Designing a minibinder against a LUD domain-containing protein

The target is a LUD domain-containing protein from the Bacteroidota/Chlorobiota group.

Target sequence: MDDRSKIIANIQNALKKESTKKSPKPDFTANIYTKPAHDDLAILFAENLKNIQGNFCFCEDEKDFLMNLSALIQYKKTTDVYVWEKELQSIMDLTDISYKKDDENFLKAEIGITTCEMLIARDGGVLVSSRQKAGRRLTVYPHIHIVVAFTSQLVYDVETALGKIRQKYKNMPSMISFINGPSRTADIEKTLVLGAHGPKELHVFLIEDMLGE

Starting binder sequence: PDDDFEFWILTLVFVRRDDGGKDYYFILIDEPPPEEMTEPQREFTEEILRAFEKLGRRLLEEA

The two are predicted to dock like this:
């Protein structure tokens, strides 16, 4: 059994065990003598995302991602799926999944599919920026936000993530956002006054891209 | 009641002023009112704000 298969199995097993609990997770911070490995970061992220009512799917590769994405879209029974990032469009064009990319009708979007800057394992947080085409509007307007991320985008805490953004960009993004799960407001008028109602569902698809390194 | 969530989204915005200077501000959405925050909610919110403010201040100093 190779290391990739063991890591994937460990993540999937942890997700099955943790999906029914609302109690605090086992204390990974009690493991203060060692740094978390990347598979430990994925497990920690998944647990913490679930604790803030996000949804998580681990994908072993892009094919596995497309299979799971197709199943979710079919389950939601909608054709109002928006994808603005060319990187994601190229992947999805290999499939029968229909999507829209216009500016005119995106407020009708049921599903918005975006990438992100980083995933923050300690908090279950998703970091996005204005440098991503979708980072300002498609992350906040659709009823369902689907984030496509890779295991190489996992970091432990927000300070590390912001440090990496500083290294990545010569000119900093004009906006950087920390997304703390789906929107939980009960007051729809308050959301409309602010110009954003927020997604009621957040789904993170995490694609493995580091097992050869 | 279900009091275990904090804010939904925190955004740091960088701006360039008309005099050529730089500034930043925060947008925080779906936060509980300050008087309704528990201590853990306050600590988490302050931790994230502190990290973003540290970045903002450093960028102003590099101008």

All structures and binding effects here are predictions from computer models of the interface, not measurements.

1. The mutant F5D is predicted to underperform the starting design, which is the first incumbent. F5, in the binder's N-terminal loop, packs against target R184. Aspartate might be expected to pair with that arginine, but the mutant has no reliably modelled placement on the target. A short carboxylate may be a poor substitute for the broad face of a ring.

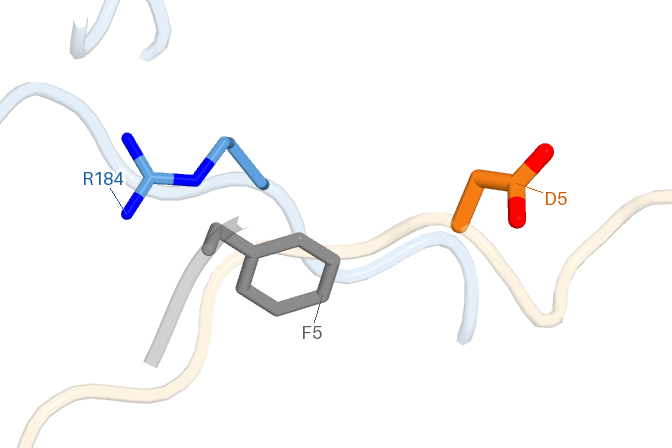
F5D near target R184, overlaid on the incumbent's pose, with the old side chain gray, the new one orange and target residues blue. Only one of the repeated predictions is pictured each time, with dashes for its possible hydrogen bonds; only those that persist from model to model count as bonds in the text.

2. With F5Q, the predicted interaction is severely undermined. Glutamine is longer than aspartate and uncharged, yet the model again cannot place the binder with confidence. Both polar replacements remove the ring that lies against target R184, which suggests that this packing is worth having.

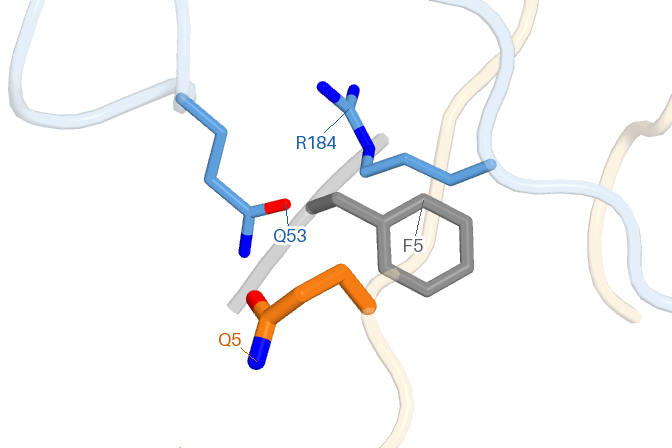
F5Q overlaid on the incumbent's pose, with target Q53 and R184.

3. For F14M, the prediction is greatly reduced binding. F14 lies in the binder's first strand, where it packs on target S174 and forms a backbone hydrogen bond with it. Methionine keeps the hydrophobic character and could make the same backbone bond, but no dependable pose emerges. The shape or flexibility of the side chain may matter here.

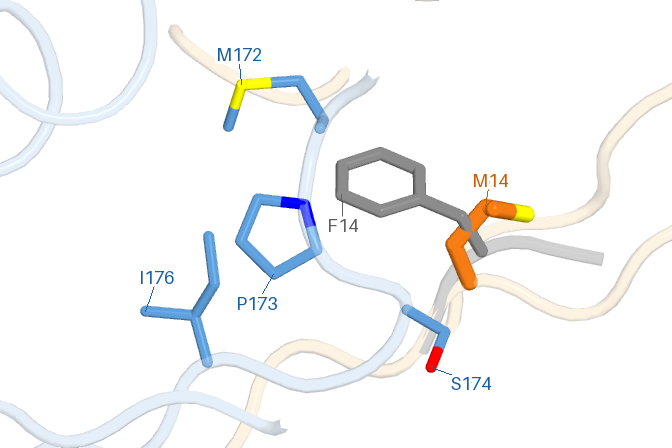
F14M with target M172, P173, S174 and I176.

4. The effect of K54Y on predicted target engagement is a steep decline relative to the incumbent. K54, on the binder's helix, forms a salt bridge with E159 on a target helix. Tyrosine removes the positive charge and adds a bulky ring. The mutant's pose is too uncertain to show which change does the harm.

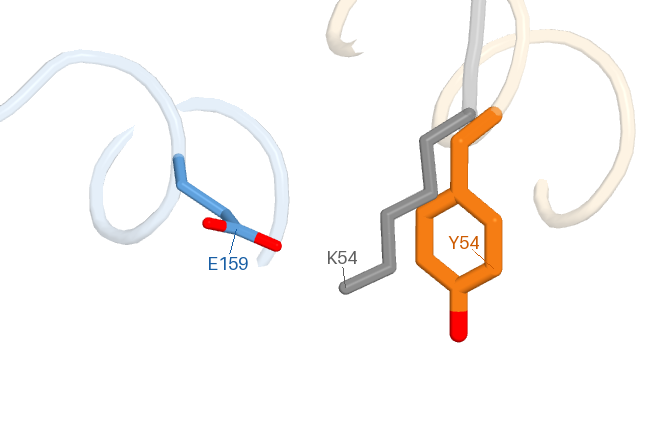
K54Y overlaid on the incumbent's pose, with target E159.

5. Calculations indicate that E62V strongly disfavors complex formation. E62, just beyond the binder's helix, forms a salt bridge with target R166. Valine cannot do so, and the model finds no convincing arrangement for the complex. Because the binder's own R58 also lies close to R166, the glutamate may be needed to offset repulsion between the two arginines.

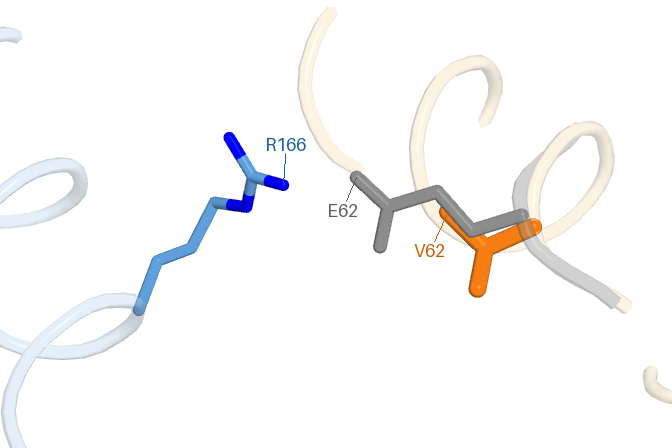
E62V overlaid on the incumbent's pose, with target R166.

6. The double mutant L12Y + V13N is predicted to fall short of the incumbent. Both positions are in the binder's first strand: L12 makes a backbone hydrogen bond with target I176, and V13 packs on target M175. Tyrosine adds bulk, while asparagine is polar and less suited to a strand than valine. Either could disturb the pairing, but the pose is unresolved and their effects cannot be separated.

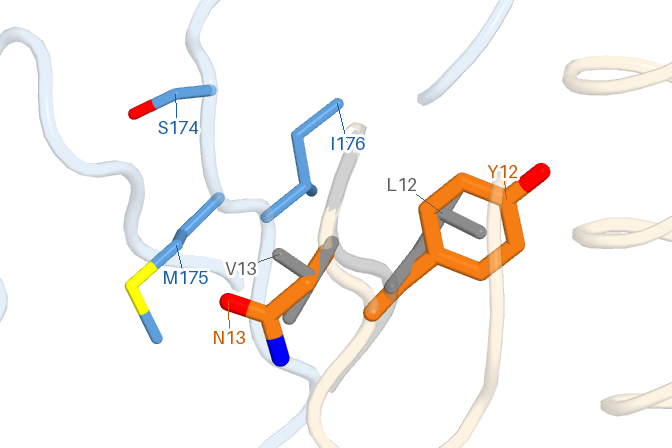
L12Y + V13N overlaid on the incumbent's pose, with target S174, M175 and I176.

7. F52Y sharply weakens the modelled interaction. F52 projects from the binder's helix into a hydrophobic patch formed by target V158, L162, I176 and F178. Tyrosine adds only a hydroxyl, yet no trustworthy pose remains. The likely explanation is that the patch offers this group neither room nor a hydrogen-bonding partner.

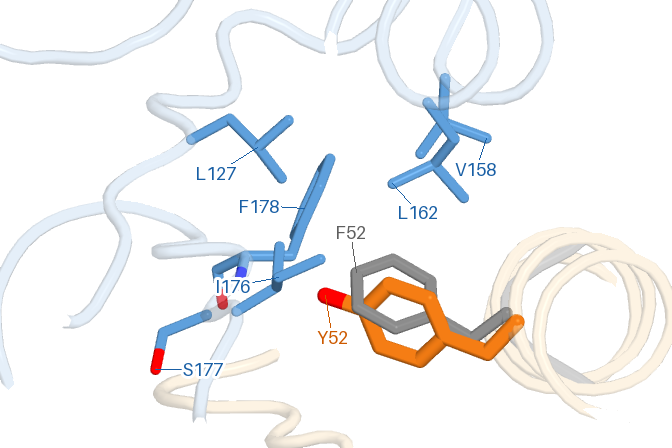
F52Y overlaid on the incumbent's pose, with target L127, V158, L162, I176, S177 and F178.

8. For W8Q + F14L, the prediction is greatly enhanced binding, and this mutant becomes the incumbent. W8, in the binder's first strand, packs on target V140, P182, S183, G198 and P199, and hydrogen-bonds to the backbone at N180 and G181. Glutamine keeps those bonds and trades the packing on V140 and P199 for a hydrogen bond to the P199 backbone. A slim amide plausibly suits these loops, with their accessible backbone groups, better than a large indole does. L14 retains both the packing and the backbone bond that F14 makes with target S174. The pose also shifts, and binder I29 gains packing on target H197. Neither mutation is tested alone, so the gain belongs to the pair.

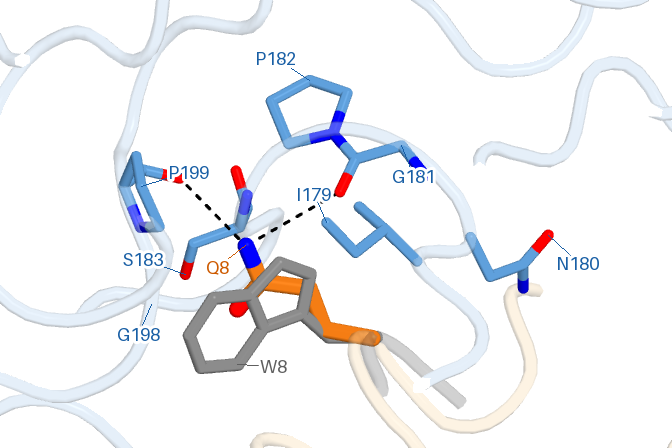
W8Q with target I179, N180, G181, P182, S183, G198 and P199.

9. With D2G + F52Y, predicted engagement drops far below that of the new incumbent. D2, in the binder's N-terminal loop, only grazes target R184, whereas F52 sits against the hydrophobic patch. The mutant cannot be positioned reliably. Since F52Y alone is highly unfavorable in the starting design, tyrosine is the likelier cause, although a contribution from glycine cannot be excluded.

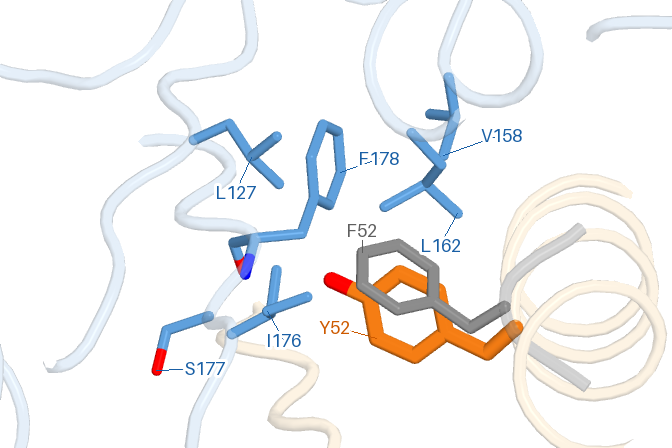
F52Y with target L127, V158, L162, I176, S177 and F178.

10. According to the calculations, F52L heavily disfavors the complex. Leucine is nonpolar, like target V158, L162, I176 and F178, but it is smaller than phenylalanine and lacks the flat ring. No credible pose is found. Taken with the tyrosine result, this suggests that the patch requires a close match of shape as well as hydrophobicity.

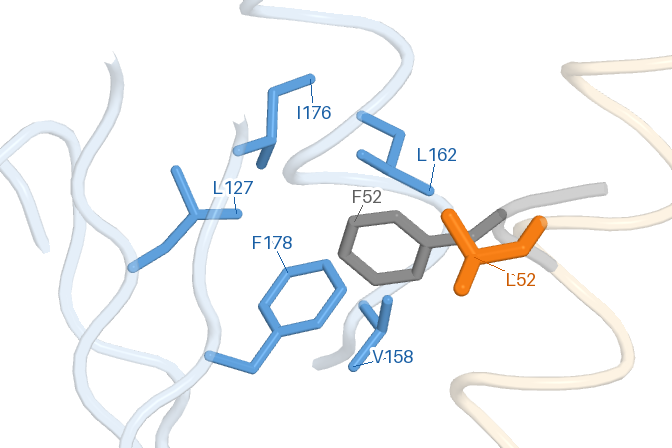
F52L with target L127, V158, L162, I176 and F178.

11. The mutant D30A is expected to perform far worse than the incumbent. D30, in the binder's second strand, hydrogen-bonds to target S183, and alanine has no side-chain group to replace that bond. The model no longer settles on a placement. The acidic side chain may help position this part of the binder against the target loop.

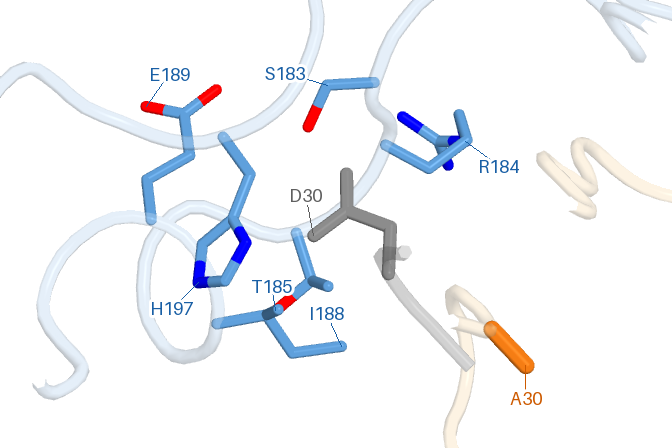
D30A overlaid on the incumbent's pose, with target S183, R184, T185, I188, E189 and H197.

12. L14M seriously undermines the predicted interaction. Methionine preserves the backbone hydrogen bond and the packing with target S174, while the pose shifts and binder T11 gains packing on target S177. These contacts do not explain the loss. Methionine is now disfavored against both phenylalanine and leucine at this position, perhaps because its flexible, unbranched chain holds the strand less firmly.

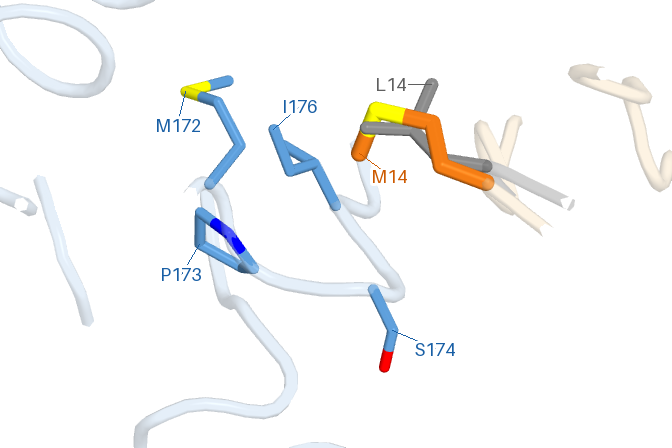
L14M with target M172, P173, S174 and I176, the incumbent binder laid onto the new pose.

13. For A51V + F52L, the model predicts much weaker binding. A51, on the binder's helix, packs on target E159. A larger residue there might in principle make up for a smaller neighbor at 52, but the pose remains undetermined, as it does with F52L alone. Valine offers no evident rescue, and its own effect is unknown.

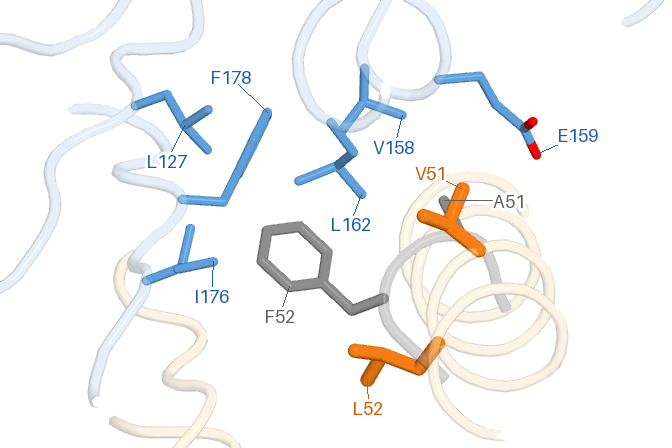
A51V + F52L overlaid on the incumbent's pose, with target L127, V158, E159, L162, I176 and F178.

14. Under T11I, modelled engagement is greatly reduced relative to the incumbent. T11, in the binder's first strand, packs on target M175 and hydrogen-bonds to target S177. Isoleucine is also beta-branched and keeps the packing, but it has no hydroxyl and the hydrogen bond disappears. That bond probably matters, though the extra bulk may also contribute.

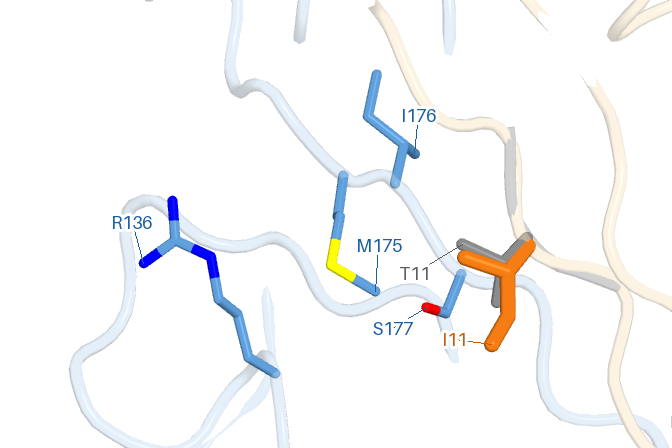
T11I with target R136, M175, I176 and S177.

15. Calculations indicate that I48M disfavors complex formation. I48, on the binder's helix, packs on target V158 and F178, and methionine reaches the same two residues. The contacts alone therefore do not account for the decline. Compact, branched isoleucine may fit this surface more snugly and give up less freedom on binding.

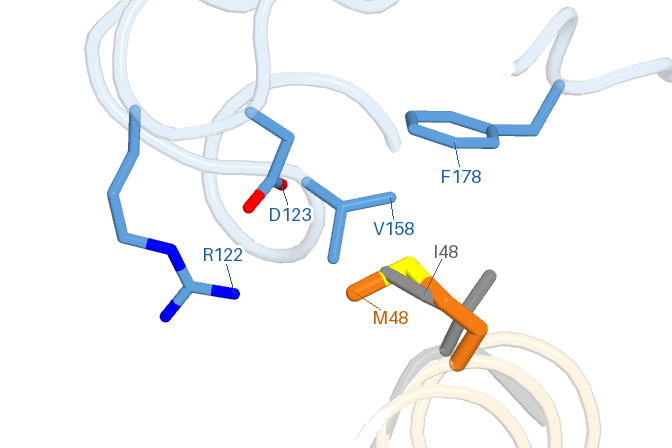
I48M with target R122, D123, V158 and F178.

16. The double mutant V13L + E43I is predicted to perform about as well as the incumbent, which is retained. In the binder's first strand, V13 packs on target M175, whereas leucine only brushes S174 and M175. Position 43, on the helix, makes no lasting target contact with either side chain. Elsewhere, binder F44 exchanges its packing on target D123, F178 and N180 for packing on R122. Binder F52 gains contact with target L127, and binder E31 hydrogen-bonds to target S183. The gains and losses may roughly cancel.

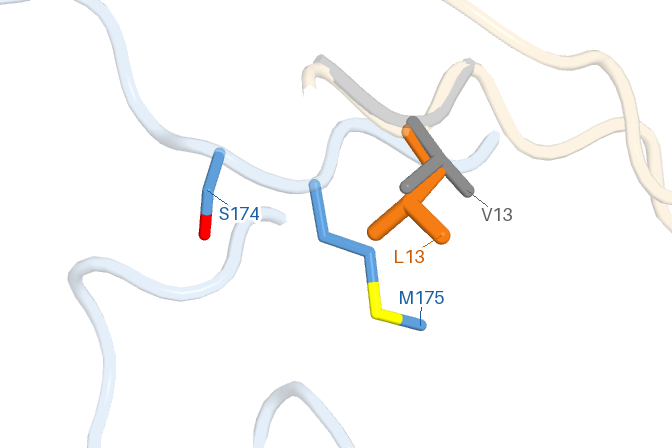
V13L with target S174 and M175.

17. With E47R, the predicted interaction is reinforced, and the mutation is kept. E47, on the binder's helix, forms a salt bridge with target R122. Arginine instead bridges to the adjacent D123 and packs on R122, despite their like charges. Arginines can stack against one another, and the nearby carboxylate probably eases the repulsion. Binder E31 also gains a hydrogen bond to target S183, while binder K54 loses its salt bridge with target E159. That bridge thus appears dispensable here, so its loss may not be the whole explanation for K54Y.

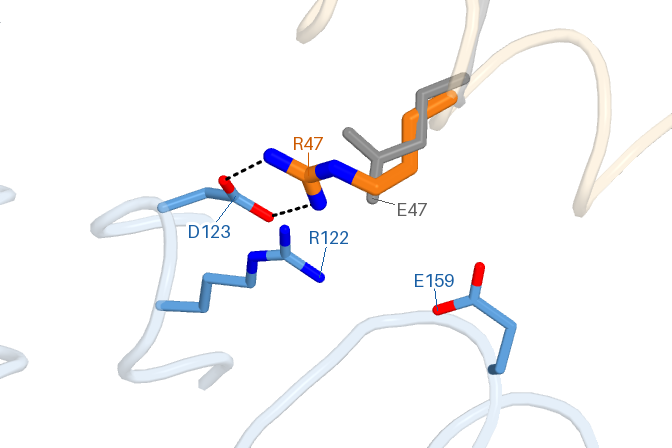
E47R with target R122, D123 and E159.

The best design overall carries W8Q + F14L + E47R. It is predicted to bind far better than the starting design, and its interface is modelled with confidence.

Final binder sequence: PDDDFEFQILTLVLVRRDDGGKDYYFILIDEPPPEEMTEPQREFTERILRAFEKLGRRLLEEA

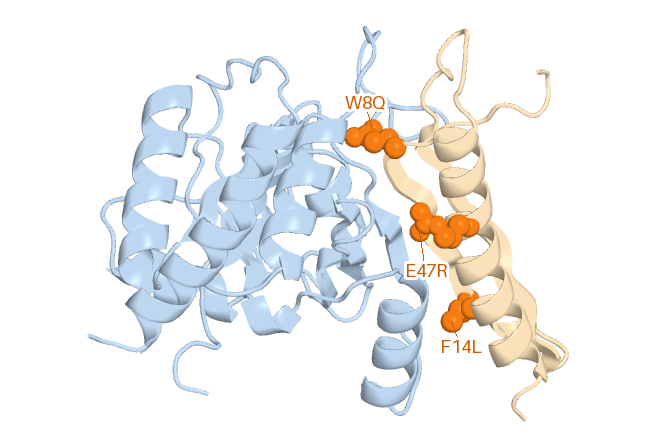
The final complex, with the target pale blue, the binder pale orange and the side chains that differ from the start as orange spheres.

The predictions favor a binder that pairs a strand with target S174 to N180, through backbone hydrogen bonds from positions 8, 10, 12 and 14. Along this strand they favor a small hydroxyl-bearing side chain at 11, facing target S177, and a nonpolar one at 13, against M175. The best combination found places glutamine at 8, where it bonds to the backbone of the target's loops, together with leucine at 14.

On the binder's helix, the predictions favor closely fitted hydrophobic residues: phenylalanine at 52 against target V158, L162, I176 and F178, and isoleucine at 48 beside it. Around this core they prefer arginine at 47 for target D123 and R122, glutamate at 62 for R166, and lysine over tyrosine at 54. Near target S183 and R184, they favor keeping phenylalanine at 5 and aspartate at 30, although neither is among the final model's main contacts, where binder E6 and E31 engage that loop.

The changes to avoid, by these predictions, are tyrosine or leucine at 52, methionine at 14 or 48, aspartate or glutamine at 5, and nonpolar replacements for T11, D30 or E62. Even substitutions that look conservative can carry a large predicted cost against this target.